Designing a minibinder against an ECF sigma factor from Oscillospiraceae

The binder covers a mostly helical surface of the target, an RNA polymerase sigma-70 factor of the ECF subfamily from Oscillospiraceae. Aromatic and aliphatic side chains share this surface with scattered acidic and basic ones. The starting design is a helical minibinder of 71 residues. All structures and outcomes here are computed predictions, and none comes from a laboratory measurement.

Target sequence: MKKDAFGELYCLYFKQVYLYAYSLCRNHHMAEDLTNDTFYKAMLALDKEVPSTKYWLLRVCRNLFFDFCRKNRDKILPLEDALLSRDEDPLEKLLQDEKHRRLYRAMQALSQWDRELLTMFYYGECSIHWISDFTGHSPGAVKTALSRARSRLKNLMQEE

Starting binder sequence: MRRIKKFLKNPKNRKEFDKFVDKFEKEGPESFIDIAKELKKGKASDIELKLLTAAFGKYFIKKNGLKKLLN

In silico complex, binder last:
Amino acid sequence: MKKDAFGELYCLYFKQVYLYAYSLCRNHHMAEDLTNDTFYKAMLALDKEVPSTKYWLLRVCRNLFFDFCRKNRDKILPLEDALLSRDEDPLEKLLQDEKHRRLYRAMQALSQWDRELLTMFYYGECSIHWISDFTGHSPGAVKTALSRARSRLKNLMQEE
Amino acid sequence: MRRIKKFLKNPKNRKEFDKFVDKFEKEGPESFIDIAKELKKGKASDIELKLLTAAFGKYFIKKNGLKKLLN
């Protein structure tokens, strides 16, 4: 049995890392860059033991995003550079179904916290306890926050 | 933020990126580890290692299709 450990890691977690990155930044090109940088760090760590691959990957992704935000807090232009690409959103264009486009647009209108929670729970397959450990909030607080995020999403999808 | 796009404006980086993509297309994704180990032995720059990883990502998305990967 001989398998490429990195290739397997990438296949297993690409969707979860990409969608989580997207939940942070709402930009396809930035989400690609965050995903590539996350897996770059995974490549560097292949010789080391990691307690939880999903947890570690999403932690690295989040850290990379917030490091970027901190480095650009004092510079208005870096946020404008991300907007200057002004590429159409390739992710929305992939959605042929109006139901999926409505969900996509509703997700983008939520707060970053709501987007992170819903993405981790529904697309990342992260349990409430997993999210509790990841975010530092109690399981009860996570449960309540998820309920509220679902309600806000439902309301956004029902608007005329 | 256009980190990989900025690196690819340099023609030398673009050629190396394309070489990695082509190698994955010809030899499959399993070659990644062998290439990465050889680059680390040669003390390749962080840029070169990032190019390798980005090239694998492009190959992976191209082979599978973004729509399919997100379903």
């Amino acid at each position: 049995m001989k398998k490429d450990a990195f290739g397997e890691l990438y296949c297993l977690y690409f969707k979860q890392v990409y969608l989580y990155a997207y939940s942070l930044c709402r930009n396809h090109h930035m989400a690609e860059d965050l995903t590539n940088d996350t897996f770059y760090k995974a490549m560097l760590a292949l010789d080391k033991e990691v307690p939880s691959t999903k947890y570690w990957l999403l932690r690295v992704c989040r850290n990379l995003f917030f490091d970027f935000c901190r480095k650009n807090r004092d510079k208005i232009l870096p946020l404008e550079d991300a907007l200057l690409s002004r590429d159409e959103d390739p992710l929305e264009k992939l959605l042929q179904d109006e139901k999926h486009r409505r969900l996509y647009r509703a997700m983008q209108a939520l707060s970053q916290w709501d987007r992170e929670l819903l993405t981790m729970f529904y697309y990342g397959e992260c349990s409430i306890h997993w999210i509790s450990d990841f975010t530092g909030h109690s399981p009860g607080a996570v449960k309540t926050a998820l309920s509220r995020a679902r309600s806000r999403l439902k309301n956004l999808m029902q608007e005329e | 933020m256009r980190r990989i796009k900025k690196f690819l404006k340099n023609p030398k980086n673009r050629k190396e990126f394309d070489k990695f993509v082509d190698k994955f297309e010809k030899e499959g994704p399993e070659s990644f580890i062998d290439i990465a180990k050889e680059l680390k032995k040669g003390k390749a720059s962080d840029i070169e290692l990032k190019l390798l990883t980005a090239a694998f990502g492009k190959y992976f998305i191209k082979k599978n299709g973004l729509k399919k990967l997100l379903n």

Each trial mutates the best design so far and is compared with it. Mutations are always in the binder, and a trial's changes are carried forward only where stated.

1. Ile61→Met, in the binder's fourth helix, is predicted to diminish binding. Both side chains lie against target Phe14, but nearby contacts loosen: binder Phe56 leaves target Phe6, Leu66 leaves target Phe14, and Leu70 leaves target Tyr18. Backbone hydrogen bonds appear elsewhere, yet the compact, branched isoleucine may support this hydrophobic cluster better than flexible methionine.

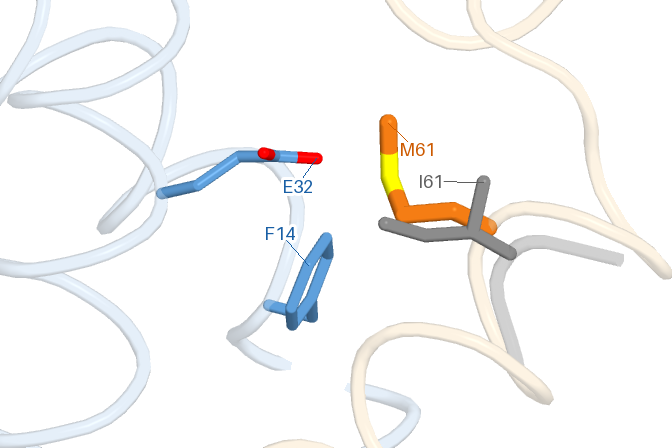
Ile61→Met beside target Phe14 and Glu32, with the old side chain in gray, the new one in orange and target residues in blue. Each close-up shows one of several predicted models, with close polar atoms joined by dashes; only those that persist from model to model count as bonds in the text.

2. Thr53→Val, also in the fourth helix, gives a predicted gain. Threonine sits against target Phe39 and Tyr40, and valine keeps both while also reaching Met43. The mutation swaps a hydroxyl for a methyl with little change of shape, which probably suits these largely nonpolar neighbors. Val53 is carried forward.

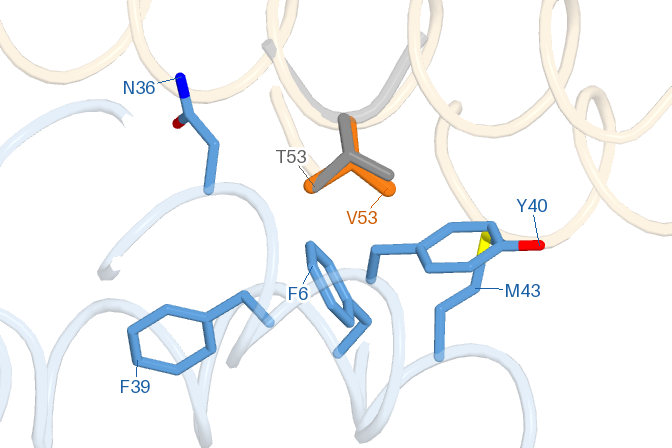
Thr53→Val with target Phe39, Tyr40 and Met43.

3. With Met1→Gln at the N-terminus and Phe32→Leu in the third helix, the binder is predicted to bind much more weakly. Methionine nestles among target Met30, Asp33, Leu34 and Phe68, whereas glutamine only grazes Met30 and Asp33. Binder Arg2 also loses its backbone hydrogen bond to target Asp37, and Arg3 its salt bridge to target Asp81. Leu32 retains phenylalanine's partners, target Phe6 and Met43. The visible damage is mostly at the N-terminus, but the mutations' effects cannot be separated.

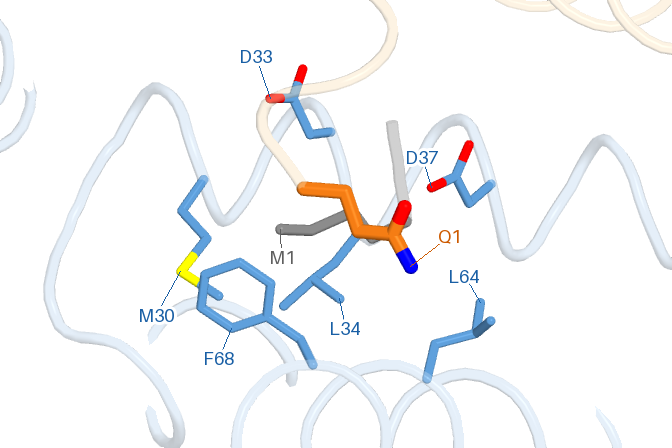
Met1→Gln with target Met30, Asp33, Leu34 and Phe68.

4. For Met1→His, the predicted effect is negative. Histidine finds no stable contact with the target, and binder Arg2 and Arg3 again let go of target Asp37 and Asp81. This suggests that methionine's nonpolar side chain holds the neighboring loop in place.

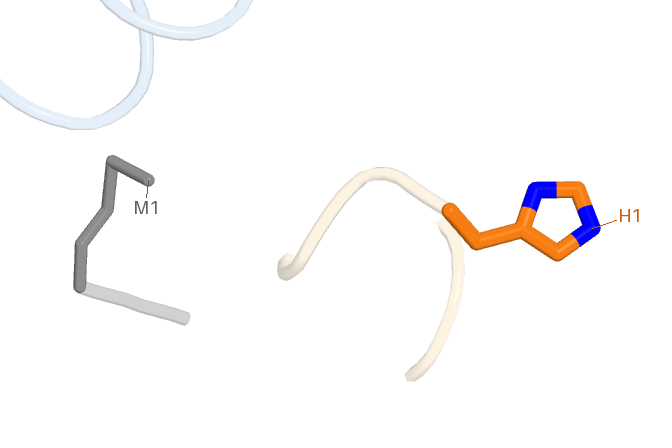
Met1→His, with the old binder overlaid on the new pose and no target residue near enough to draw.

5. Met1→Thr brings a predicted loss. Threonine still touches target Phe68 and makes a backbone hydrogen bond to Asp33, but it gives up Met30 and Leu34. Binder Arg2 shifts its backbone hydrogen bond from target Asp37 to Asp33, and Arg3 loses its salt bridge. A short, polar side chain seems unable to fill methionine's space.

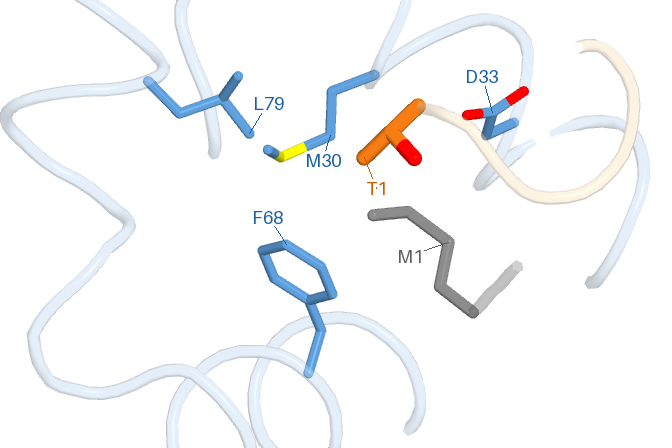
Met1→Thr with target Met30, Asp33 and Phe68, the old binder overlaid on the new pose.

6. Glu30→Phe, in the third helix, is predicted to weaken binding. Glutamate lies against target Asp4, close to a like charge, and phenylalanine keeps the contact without the repulsion. However, binder Ile33 loses target Lys3, and Arg3 loses target Asp81. The contacts offer no clear explanation, though a hydrophobic ring may be poorly suited to this charged loop.

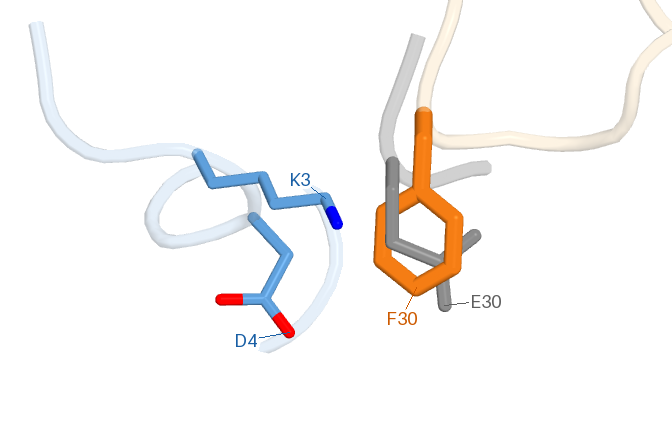
Glu30→Phe beside target Lys3 and Asp4.

7. A large predicted loss follows Phe56→Leu in the fourth helix. The phenyl ring spans target Phe6, Gly7 and Tyr10, while leucine reaches only Tyr10. Farther along, binder Leu66 slips from target Phe14 and Leu70 from Tyr18. Leucine is hydrophobic too, so the site probably needs the ring's size and flat shape.

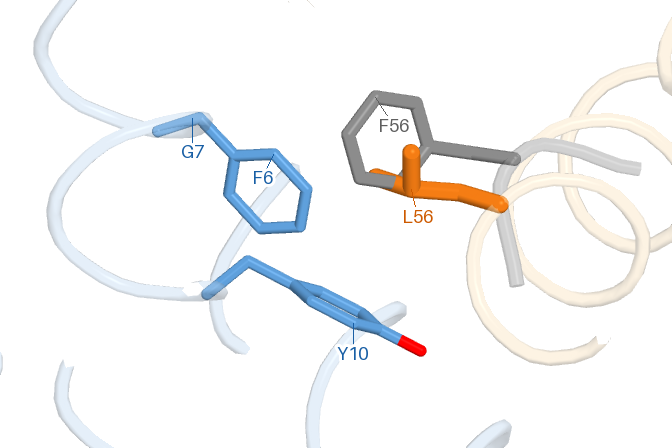
Phe56→Leu with target Phe6, Gly7 and Tyr10.

8. Lys50→Arg, in the same helix, is predicted to boost binding. Lysine rests against target Tyr40, and arginine preserves that contact while adding a salt bridge to target Asp37. Its longer reach and flat, charged tip suit an acid beside an aromatic ring, although that alone does not establish the cause of the gain. Arg50 is carried forward.

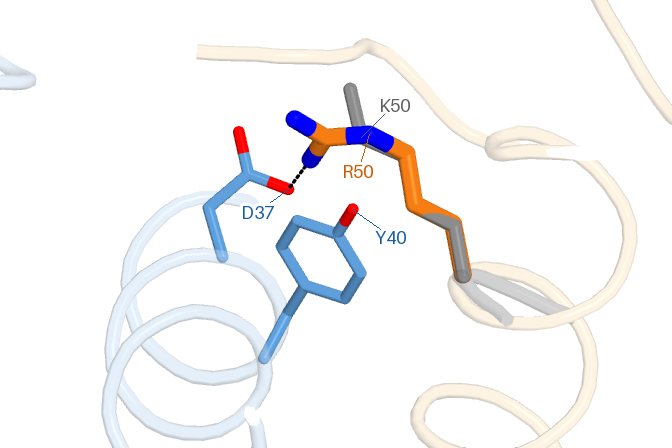
Lys50→Arg with target Asp37 and Tyr40.

9. Ile33→Asn in the third helix, combined with Phe56→Ile, has a strongly negative predicted effect. Asn33 touches target Asp4, as isoleucine does. Ile56 keeps target Tyr10 but loses Phe6 and Gly7, and a new salt bridge from binder Lys58 to target Glu32 does not rescue the design. The resemblance to trial 7 points toward the missing ring, but Asn33 may contribute.

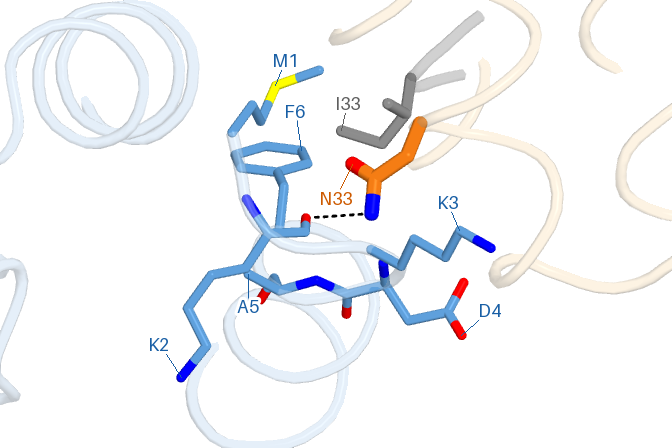
Ile33→Asn beside the target's N-terminal residues, including Lys3, Asp4 and Phe6.

10. After Leu49→Ala, in the fourth helix, the binder is predicted to bind more weakly. Leucine touches both target Tyr40 and Met43, and alanine retains only Tyr40. With no other contact changing, the likely cause is the hydrophobic surface lost against Met43.

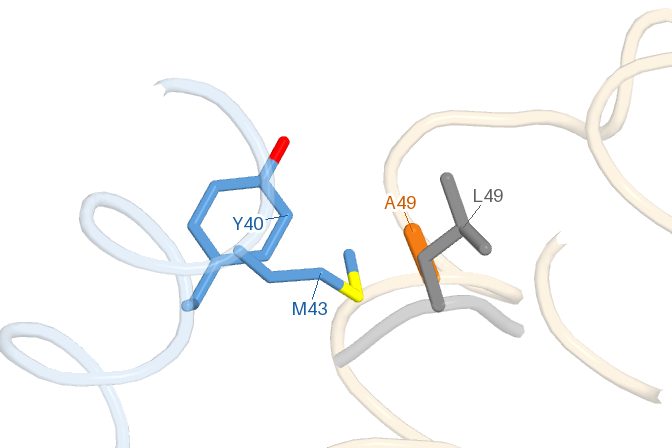
Leu49→Ala with target Tyr40 and Met43.

11. Asp46→Glu, earlier in that helix, leaves predicted binding about the same. Aspartate hydrogen-bonds to target Tyr40, whereas the longer glutamate merely brushes it. That bond appears dispensable, or is offset by new contacts such as binder Lys67 against target Gln96. Asp46 stays.

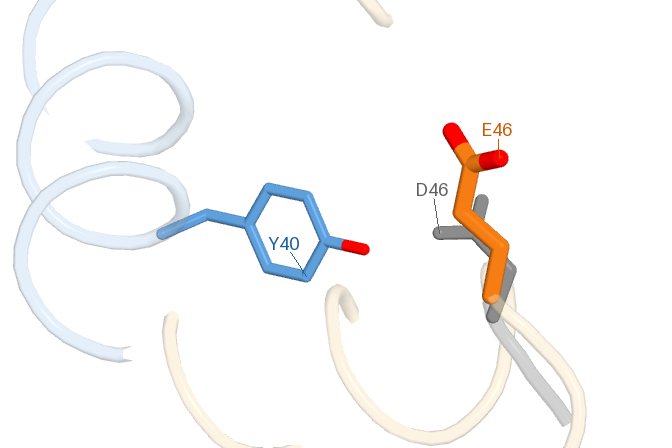
Asp46→Glu beside target Tyr40.

12. Met1→Phe makes little difference to predicted binding. The ring keeps methionine's contacts with target Met30, Asp33, Leu34 and Phe68, and extends to Asp37 and Leu64. Alongside the polar replacements, this suggests that the site wants a sizable hydrophobic group, with no evident benefit from the extra reach. Met1 stays.

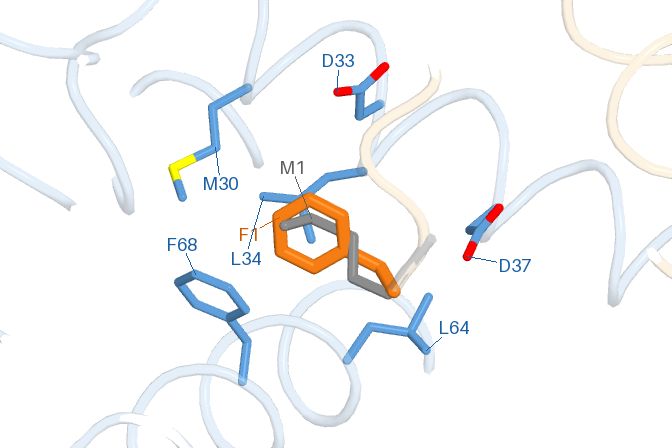
Met1→Phe with target Met30, Asp33, Leu34, Asp37, Leu64 and Phe68.

13. The predicted effect of Arg50→Thr is roughly neutral. Threonine loses the salt bridge to target Asp37 and hardly reaches Tyr40, while binder Arg2 moves against that tyrosine and may compensate. The salt bridge is therefore not essential in the model, and the contacts do not fully explain why arginine outperforms lysine yet ties with threonine. Arg50 stays.

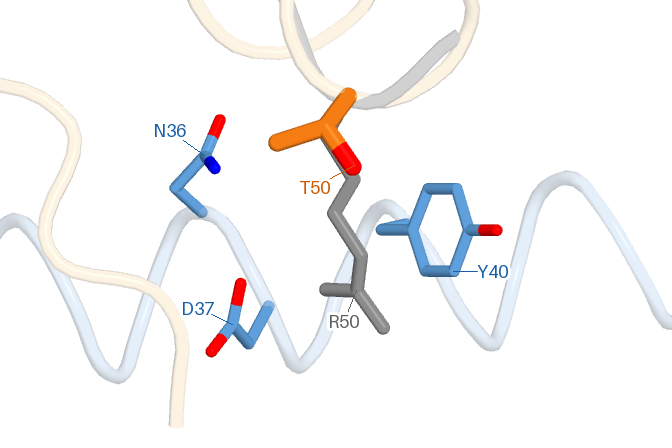
Arg50→Thr with target Asn36, Asp37 and Tyr40.

14. Leu49→Val is predicted to diminish binding sharply. Like alanine, valine holds target Tyr40 and loses Met43, which suggests that leucine's length matters. The contacts do not show why this loss is larger than alanine's. Valine's branching next to the backbone, less favorable in a helix, is one possibility.

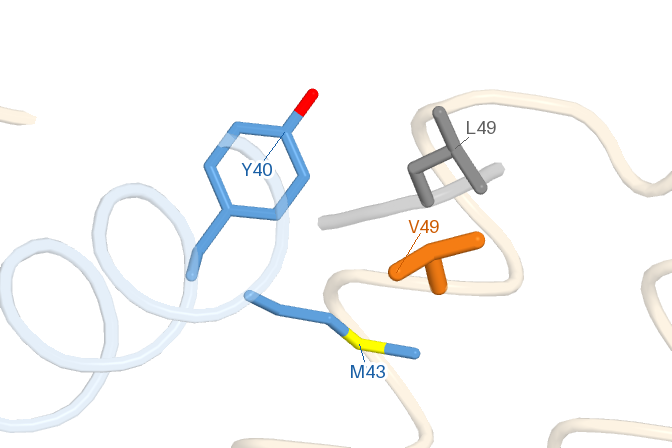
Leu49→Val with target Tyr40 and Met43.

15. Leu70→Gln, in the fifth helix, produces a large predicted loss. Leucine lies against target Tyr18, Leu19 and Leu91 and makes a backbone hydrogen bond to Lys15. Glutamine abandons these and hydrogen-bonds to the backbone of target Leu94. Binder Lys67 and Leu69 also lose target Leu94 and Phe14, respectively, so a polar side chain here appears to unseat the end of the helix.

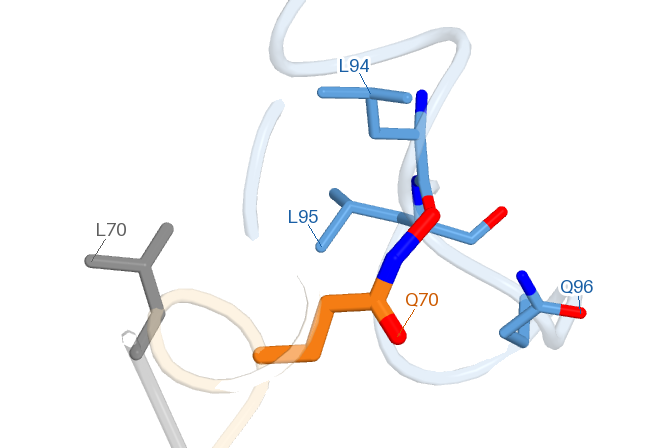
Leu70→Gln with target Leu94, Leu95 and Gln96, the old binder overlaid on the new pose.

16. With Arg2→Phe in the N-terminal loop and Gly57→Tyr in the fourth helix, the binder is predicted to bind more tightly. Phe2 keeps the backbone hydrogen bond to target Asp37 but loses arginine's additional packing there. Glycine only skims target Tyr10, whereas Tyr57 lies against Phe14, Glu32 and Asn36 and hydrogen-bonds to Glu32. Filling that space with a ring bearing a polar tip is a plausible source of the gain, but neither mutation is tested alone. Both are carried forward.

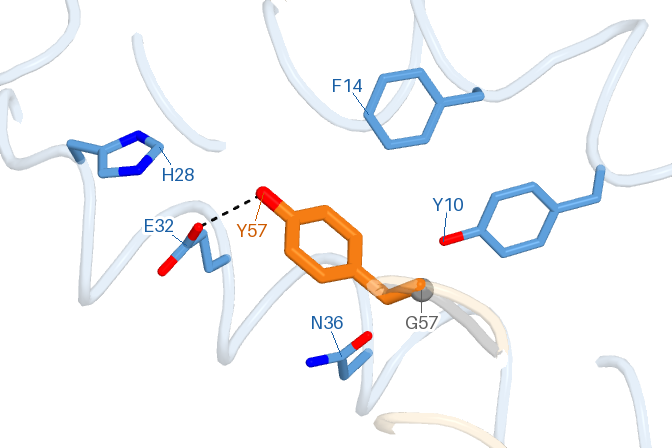
Gly57→Tyr with target Tyr10, Phe14, Glu32 and Asn36.

17. Predicted binding is essentially unchanged by Leu70→Met. Methionine keeps leucine's contacts with target Tyr18 and Leu19 and adds Lys15 and Leu91, while binder Leu66 loses target Phe14. Since glutamine has a similar length and fares much worse, nonpolar character seems to be what counts. Leu70 stays.

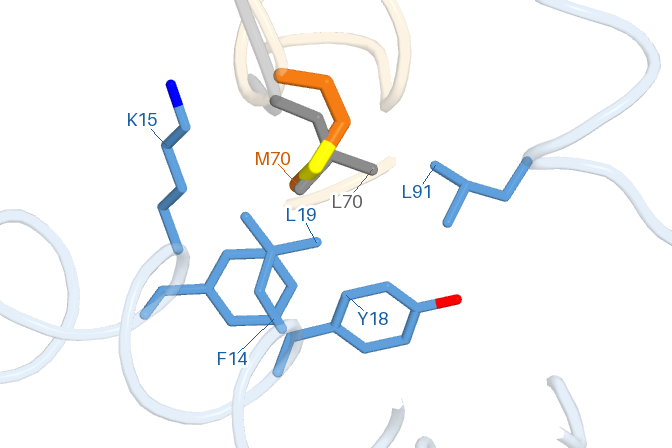
Leu70→Met with target Lys15, Tyr18, Leu19 and Leu91.

18. Ile4→Met in the first helix, together with Glu30→Arg, yields no clear predicted change. Isoleucine barely reaches target Asp33, while Met4 makes a backbone hydrogen bond to it. Glu30 touches target Lys3 and Asp4; Arg30 leaves Lys3 and forms a salt bridge with Asp4. The loop carries both charges and may accept either in return, although the mutations could also offset each other. Neither is kept.

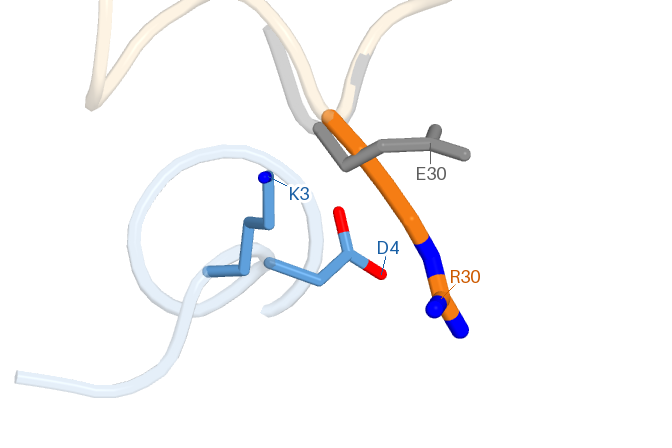
Glu30→Arg beside target Lys3 and Asp4.

19. For Phe32→Tyr, in the third helix, the predicted effect is negative. Tyrosine keeps the contacts with target Phe6 and Met43, but neighboring binder Ile33 loses Phe6. The added hydroxyl may fit poorly in these nonpolar surroundings and disturb the local packing.

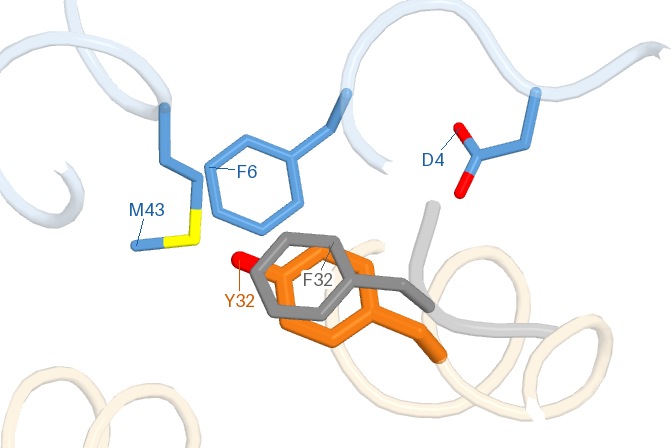
Phe32→Tyr with target Asp4, Phe6 and Met43.

The best design overall comes from trial 16 and carries Arg2→Phe, Lys50→Arg, Thr53→Val and Gly57→Tyr. It is predicted to bind far more tightly than the starting design, and its interface is modelled with confidence.

Final binder sequence: MFRIKKFLKNPKNRKEFDKFVDKFEKEGPESFIDIAKELKKGKASDIELRLLVAAFYKYFIKKNGLKKLLN

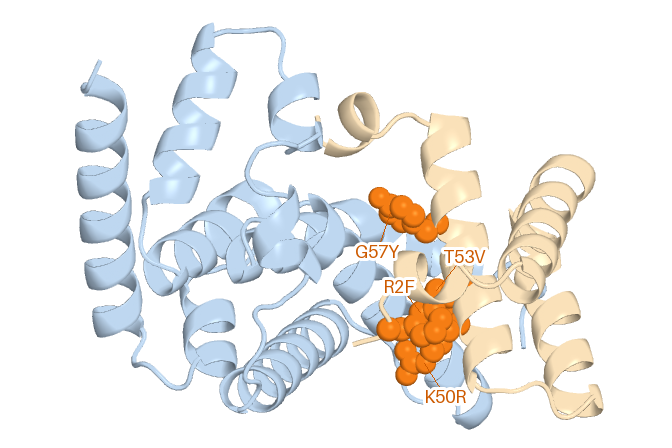
The final complex, with the target in pale blue, the binder in pale orange and the side chains that differ from the start as orange spheres.

The predictions favor a binder whose fourth helix lays well-fitted hydrophobic side chains along the target. That means leucine at binder position 49 to reach target Tyr40 and Met43, valine at 53 against Phe39, Tyr40 and Met43, and phenylalanine at 56 against Phe6 and Tyr10. Isoleucine is preferred to methionine at 61, beside target Phe14, and phenylalanine to tyrosine at 32, against target Phe6 and Met43. Tyr57, bonded to target Glu32, is favored in combination with binder Phe2.

Both ends of the binder appear to need a nonpolar anchor: methionine or phenylalanine at position 1, near target Leu34 and Phe68, and leucine or methionine at 70, against target Tyr18 and Leu19. The polar positions look more forgiving, with arginine or threonine serving at 50 and either acid at 46. The predictions argue against polar residues at the anchors, smaller side chains at 49 or 56, and phenylalanine at 30 beside the target's charged loop.